Client: This site, on a terpene synthase N-terminal domain-containing protein from malvids, mixes greasy side chains with polar and charged ones. How does a minibinder cover the former without stranding the latter away from water?

The target: MLVIAANDPVEKINLINSLCRLGVSYHFQAEIEVQLNHIFESQRHFGDDNYYDLYTVSLLFRVLRQHGYKMSCRNFNKFKNSDGKFNEILKNDAKGMLSLYEATHLRLHKEDILEEALAFSKAQLIKSLAENSFPRLAKQISNTLEYP

The starting binder: SERNRRLRREHLAALIVAARLDAAMFHGRDLSKLKRRLRASLRRVGRYDADSERRLAGLLERAIDTSDSDDPDEAVAAMDAAFAEIERRLAAD

Consultant: We can compare each variant with the reference, the best design so far. All structures and changes in binding here are computed, not measured.

Client: Take valine in place of Ala18, arginine in place of Ala23 and phenylalanine in place of His27, all in the binder's first helix.

Consultant: Ala18 has no steady contact, Ala23 grazes target Asn14 and Ser18, and His27 hydrogen-bonds to target Asn14 and rests on Tyr55. The modelled interaction gets much weaker, with no reliable pose. Phenylalanine cannot make that hydrogen bond, which may contribute.

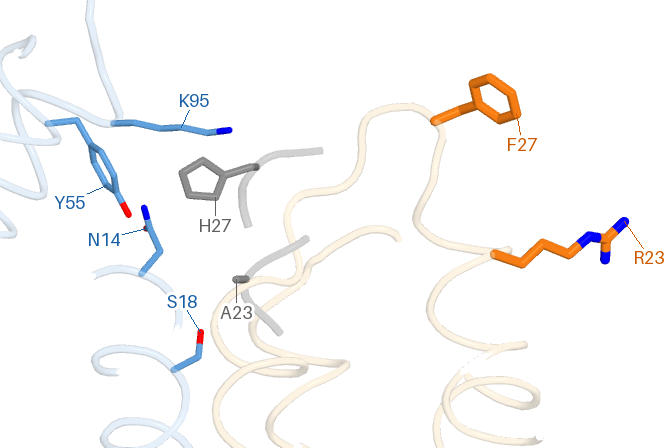
Phenylalanine in place of His27 and arginine in place of Ala23, overlaid on the reference pose, with old side chains gray, new ones orange, and target Asn14, Ser18 and Tyr55 blue. Here and below, any dashes link polar atoms that lie close in one sampled model; a bond that most other predictions lack is treated as absent in the text.

Client: What about isoleucine in place of Ala19 and serine in place of Asp80?

Consultant: Ala19 sits against target Leu19; Asp80, in helix four, brushes target Leu22. This variant is predicted to bind far more weakly. Its placement is uncertain, but branched isoleucine may need too much room.

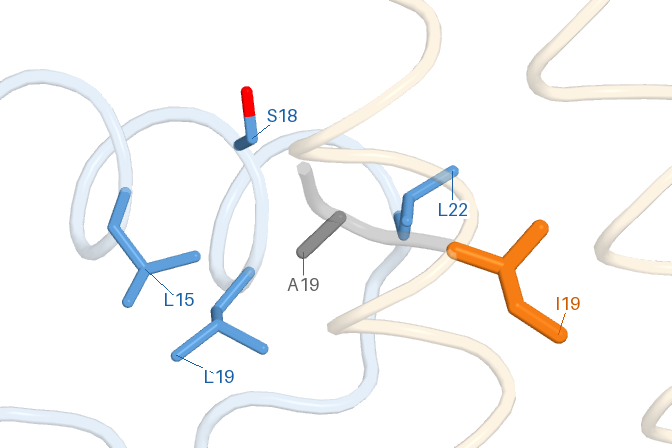
Isoleucine in place of Ala19, overlaid near target Ser18 and Leu19.

Client: Lysine in place of Arg8, lysine in place of Leu15 and tyrosine in place of His27?

Consultant: Arg8 skims the target's His27, Leu15 nestles against target Val24, His27 and Phe28, and the binder's His27 meets target Asn14 and Tyr55. The predicted effect is strongly negative, and no convincing complex emerges. Charge on a greasy patch is one plausible cause.

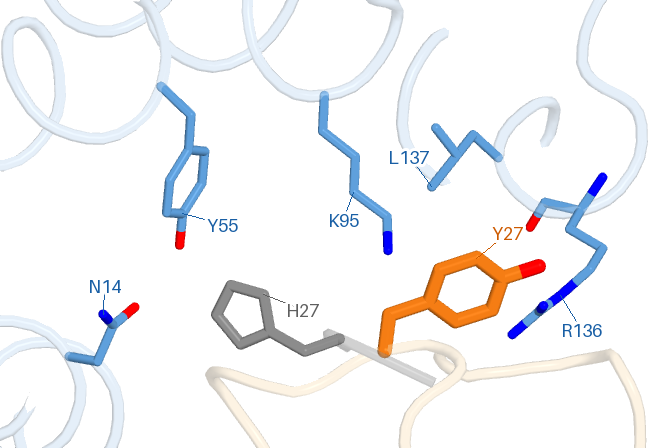
Tyrosine in place of binder His27, overlaid near target Asn14 and Tyr55.

Client: Tryptophan in place of Leu12, tyrosine in place of Leu15 and glutamate in place of Asp70?

Consultant: Both leucines touch target His27 and Phe28; Asp70 just reaches target Arg136. Together these are predicted to diminish binding sharply, leaving the pose unsettled. The rings may be too bulky.

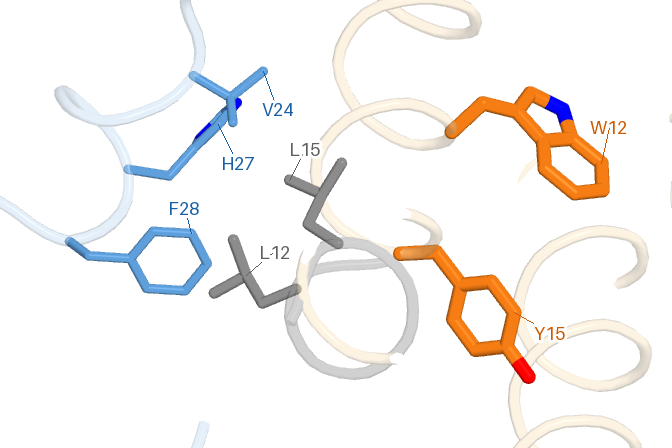
Tryptophan in place of Leu12 and tyrosine in place of Leu15, by target Val24, His27 and Phe28.

Client: And alanine in place of Leu12, glutamate in place of Leu15 and leucine in place of Ala18?

Consultant: The original leucines cover the patch around target Phe28, while Ala18 lacks a steady partner. This is expected to be a much weaker binder, with no dependable placement. It probably sacrifices nonpolar contact while burying a charge.

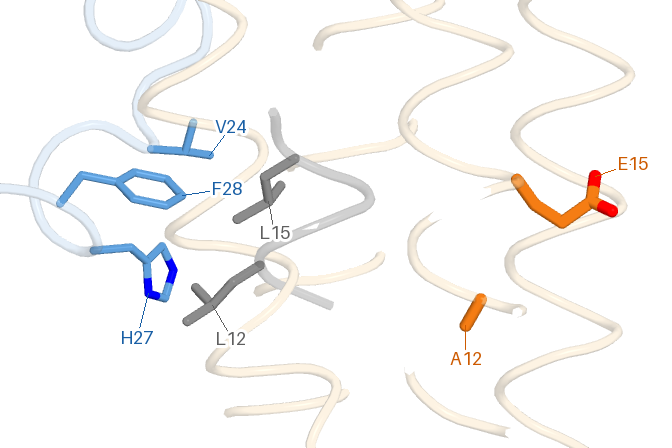
Alanine in place of Leu12 and glutamate in place of Leu15, overlaid near target Val24, His27 and Phe28.

Client: Tyrosine in place of Asp22, with alanine in place of Asp71?

Consultant: Asp22 forms a salt bridge with target Arg21, hydrogen-bonds to Ser18 and touches Leu22. Asp71 has no lasting contact. The modelled interaction gets far weaker. No pose is trustworthy, but tyrosine lacks the charge for that bridge.

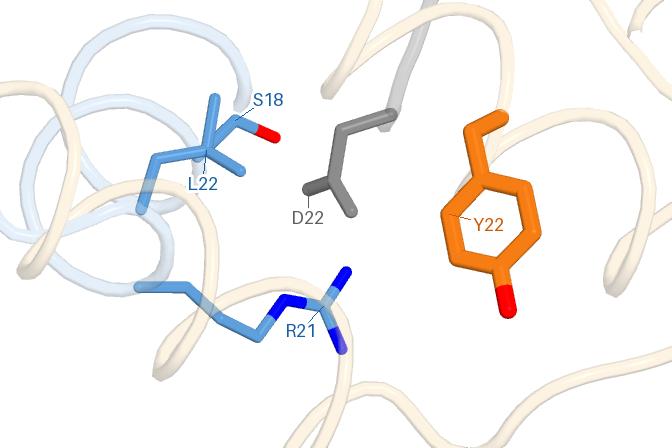
Tyrosine in place of Asp22, overlaid near target Ser18, Arg21 and Leu22.

Client: Glutamate in place of Ala19 and leucine in place of Ala23?

Consultant: Ala19 meets target Leu19, and Ala23 lightly touches target Asn14 and Ser18. Predicted binding is greatly diminished, without a clear pose. Glutamate beside the target's leucine seems a poor match.

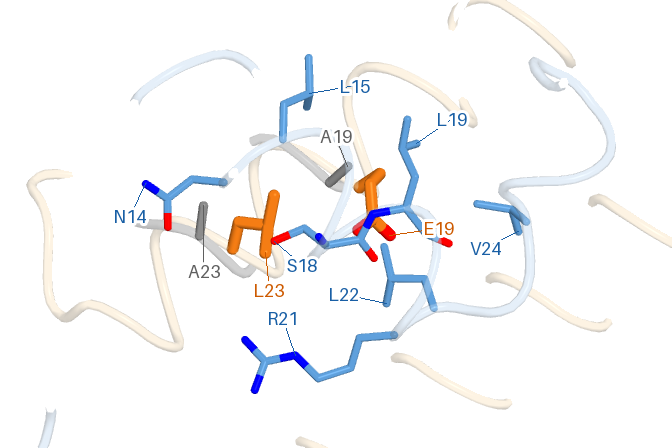
Glutamate in place of Ala19 and leucine in place of Ala23, overlaid near target Asn14, Ser18 and Leu19.

Client: Tryptophan in place of Asp22 and threonine in place of Asp80?

Consultant: Asp22 pairs with target Arg21; Asp80 grazes target Leu22. The predicted effect is heavily negative and the arrangement unresolved. Losing the salt bridge is again a likely factor.

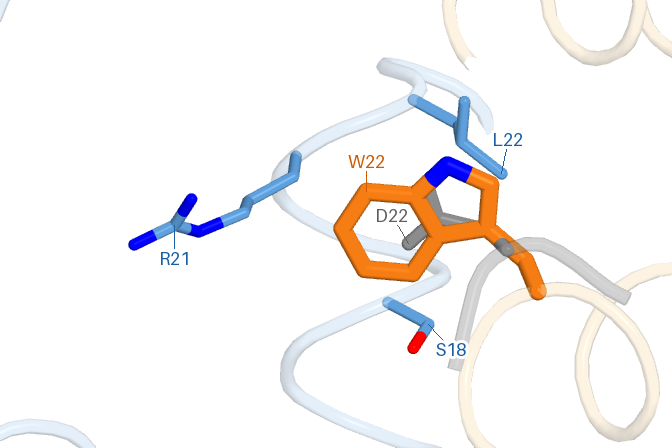
Tryptophan in place of Asp22, by target Ser18, Arg21 and Leu22.

Client: How about aspartate in place of His11 and glutamate in place of Ile16?

Consultant: His11 makes no steady contact, whereas Ile16 lies against target Val3, Leu19 and Phe28. A far weaker binder is expected, with no credible pose. Those hydrocarbon neighbours would hardly repay a carboxylate for shedding water.

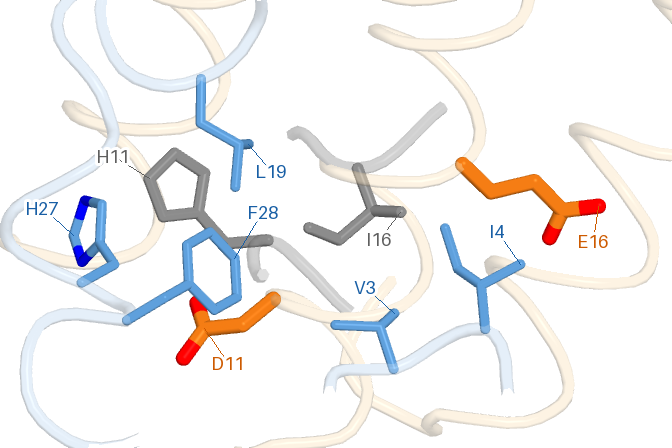
Aspartate in place of His11 and glutamate in place of Ile16, with target Val3, Leu19 and Phe28.

Client: Alanine in place of Arg8, with tyrosine in place of Asp22?

Consultant: Arg8 only brushes target His27, while Asp22 bridges to target Arg21. The modelled interaction gets much weaker and has no settled geometry. Every aromatic variant at position 22 has fared this way, implicating that position without isolating it.

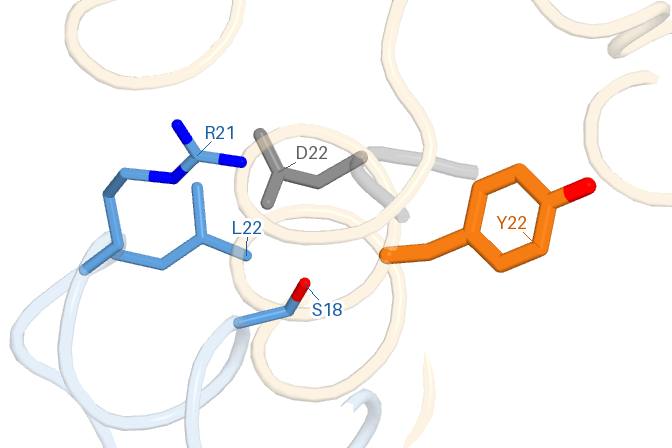
Tyrosine in place of Asp22, overlaid beside target Ser18, Arg21 and Leu22.

Client: Glycine in place of Ala19, asparagine in place of Gly28 and glutamate in place of Asp73?

Consultant: Ala19 rests on target Leu19; Gly28, in a loop, skims target Lys95, and Asp73 skims target Lys139. This variant is predicted to bind much more weakly and cannot be placed reliably. Glycine may cost both a methyl contact and helix stability.

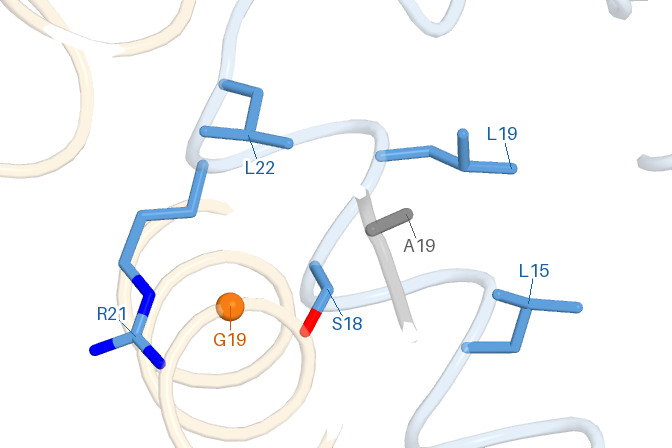
Glycine in place of Ala19, overlaid near target Ser18 and Leu19.

Client: Phenylalanine in place of Leu15, alone?

Consultant: Leu15 fits against target Val24, His27 and Phe28. The predicted effect is strongly negative, with the pose in doubt. Being hydrophobic is apparently insufficient here; leucine's size and shape seem to matter.

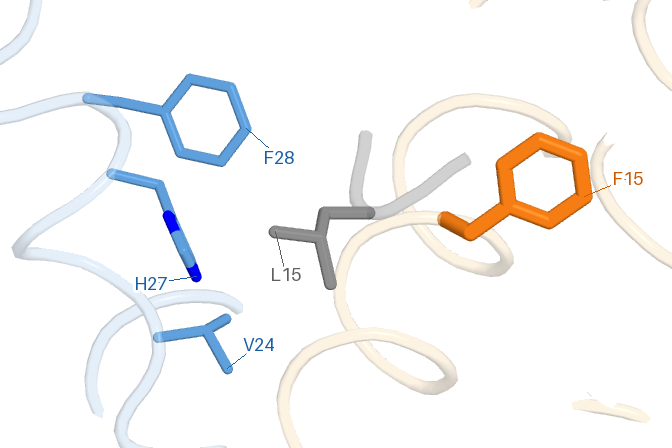
Phenylalanine in place of Leu15, by target Val24, His27 and Phe28.

Client: Asparagine in place of Ala23?

Consultant: Ala23 scarcely reaches target Asn14 and Ser18. This substitution is predicted to boost binding, and the variant becomes the reference. Asn23 lies against target Asn14 and hydrogen-bonds to it. That amide pairing apparently outweighs binder Asp22 losing its hold on target Ser18.

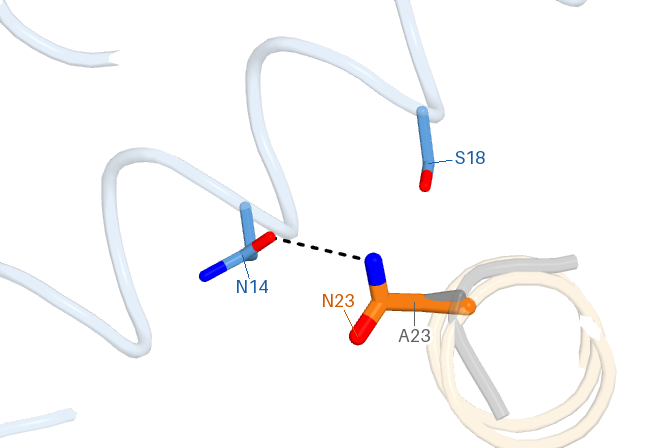
Asparagine in place of Ala23, by target Asn14 and Ser18.

Client: Glutamate in place of Arg37, alanine in place of Ser41 and glutamate in place of Asp65?

Consultant: These sit in helices two and three, without steady target contacts. The modelled interaction gets stronger, so all three carry forward. The new residues make no steady contact either, so contacts do not explain the gain.

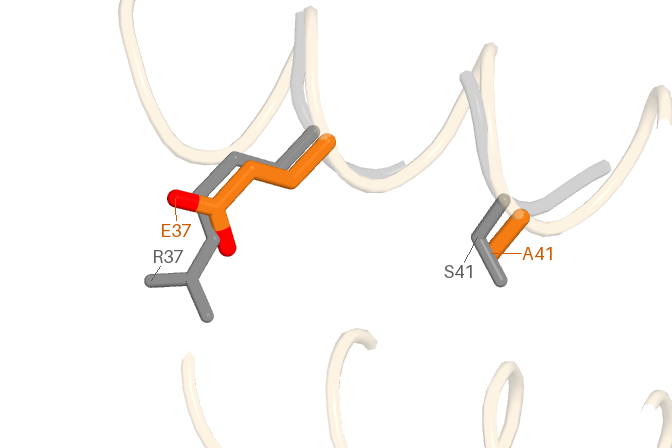
Glutamate in place of Arg37 and alanine in place of Ser41, with no target residue nearby.

Client: Valine in place of Leu12 and leucine in place of Phe26?

Consultant: Leu12 touches target His27 and Phe28. Phe26 lies against target Tyr55 and Lys95, with a backbone hydrogen bond to the latter. This is expected to be a far weaker binder. Val12 keeps only Phe28, Leu26 merely grazes the target, and binder Asn23 loses its hydrogen bond. The smaller side chains probably loosen the helix's fit.

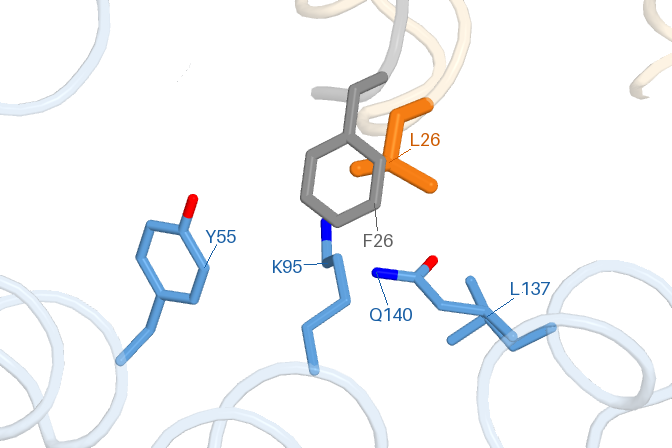
Leucine in place of Phe26, by target Tyr55 and Lys95.

Client: Isoleucine in place of Leu12 and valine in place of Asp80?

Consultant: Leu12 covers target His27 and Phe28; Asp80 brushes target Leu22. The pair is predicted to diminish binding. Ile12 keeps both partners and Val80 settles against Leu22, but binder Arg20, Phe83 and Glu87 lose contact with target Leu15, Leu22 and Val24, respectively. Those losses may outweigh the gains.

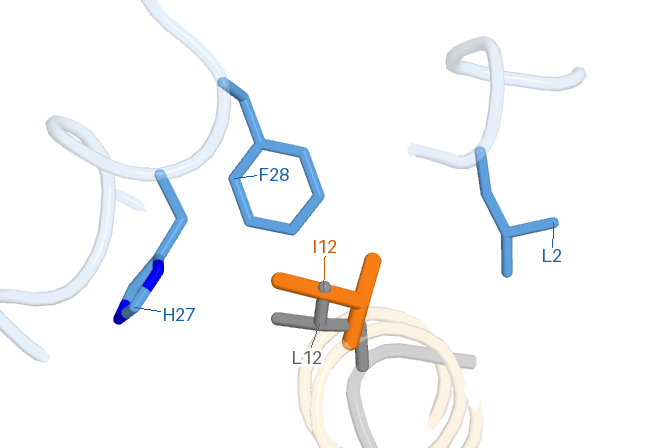
Isoleucine in place of Leu12, by target His27 and Phe28.

Client: Isoleucine in place of Leu21 and phenylalanine in place of Pro72?

Consultant: Leu21 has no steady partner, and Pro72, in helix four, skims target Arg136. This variant is predicted to bind more tightly and becomes the reference. Ile21 remains unengaged, while Phe72 meets target Leu22. The pose shifts: binder Ala19 gains a backbone hydrogen bond to target Ser18, and binder Glu87 loses its bond to target Tyr26. Covering Leu22 with a ring plausibly helps, though neither substitution appears alone.

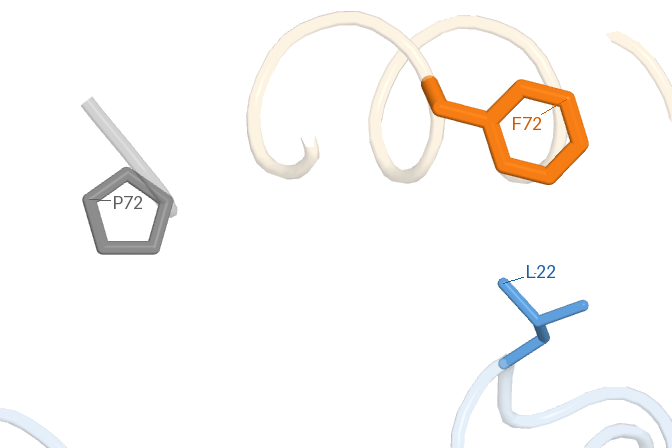
Phenylalanine in place of Pro72, by target Leu22, with the old binder overlaid on the new pose.

Client: Serine in place of Ala19 and leucine in place of Asp22?

Consultant: In this reference, Ala19 meets target Ser18 and Leu19, and Asp22 bonds to both target Ser18 and Arg21. The predicted effect is strongly negative. Ser19 preserves alanine's contacts, but the new leucine keeps only target Leu22, and binder Asn23 and His27 lose their hydrogen bonds to target Asn14. Removing the carboxylate probably unsettles this polar network.

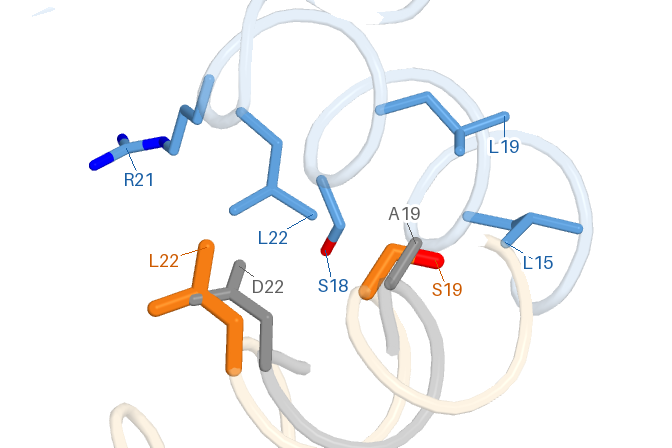
Serine in place of Ala19 and leucine in place of Asp22, by target Ser18, Leu19, Arg21 and Leu22.

Client: Which design comes out best?

Consultant: The one carrying Ile21, Asn23, Glu37, Ala41, Glu65 and Phe72. It is predicted to bind far more tightly than the start, with a confidently modelled interface.

Its sequence: SERNRRLRREHLAALIVAARIDNAMFHGRDLSKLKRELRAALRRVGRYDADSERRLAGLLERAIETSDSDDFDEAVAAMDAAFAEIERRLAAD

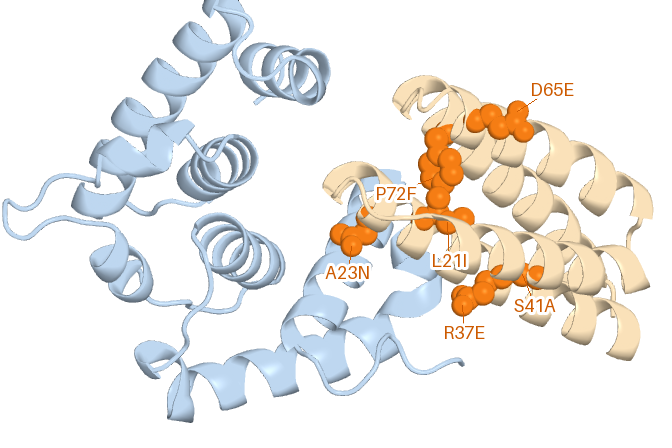
The final complex, with the target pale blue, the binder pale orange and substituted side chains as orange spheres.

Client: So what does this target want?

Consultant: The predictions favor a first helix with aliphatic Leu12, Leu15 and Ile16 around target Phe28, and small Ala19 against target Leu19. Further along, they favor acidic Asp22 for target Arg21, hydrogen-bonding Asn23 and His27 for target Asn14, and aromatic Phe26 by target Tyr55 and Lys95. In and near helix four, Phe72 covers target Leu22, Asp80 hydrogen-bonds to target Tyr26 and His27, and other aspartates pair with target Arg21 and Lys139.

They disfavor charge or aromatic bulk at the binder's three aliphatic positions, replacing Ala19 or Asp22, and shrinking Leu12 and Phe26. Most of those warnings rest on combined substitutions; only the one against phenylalanine in place of Leu15 is isolated.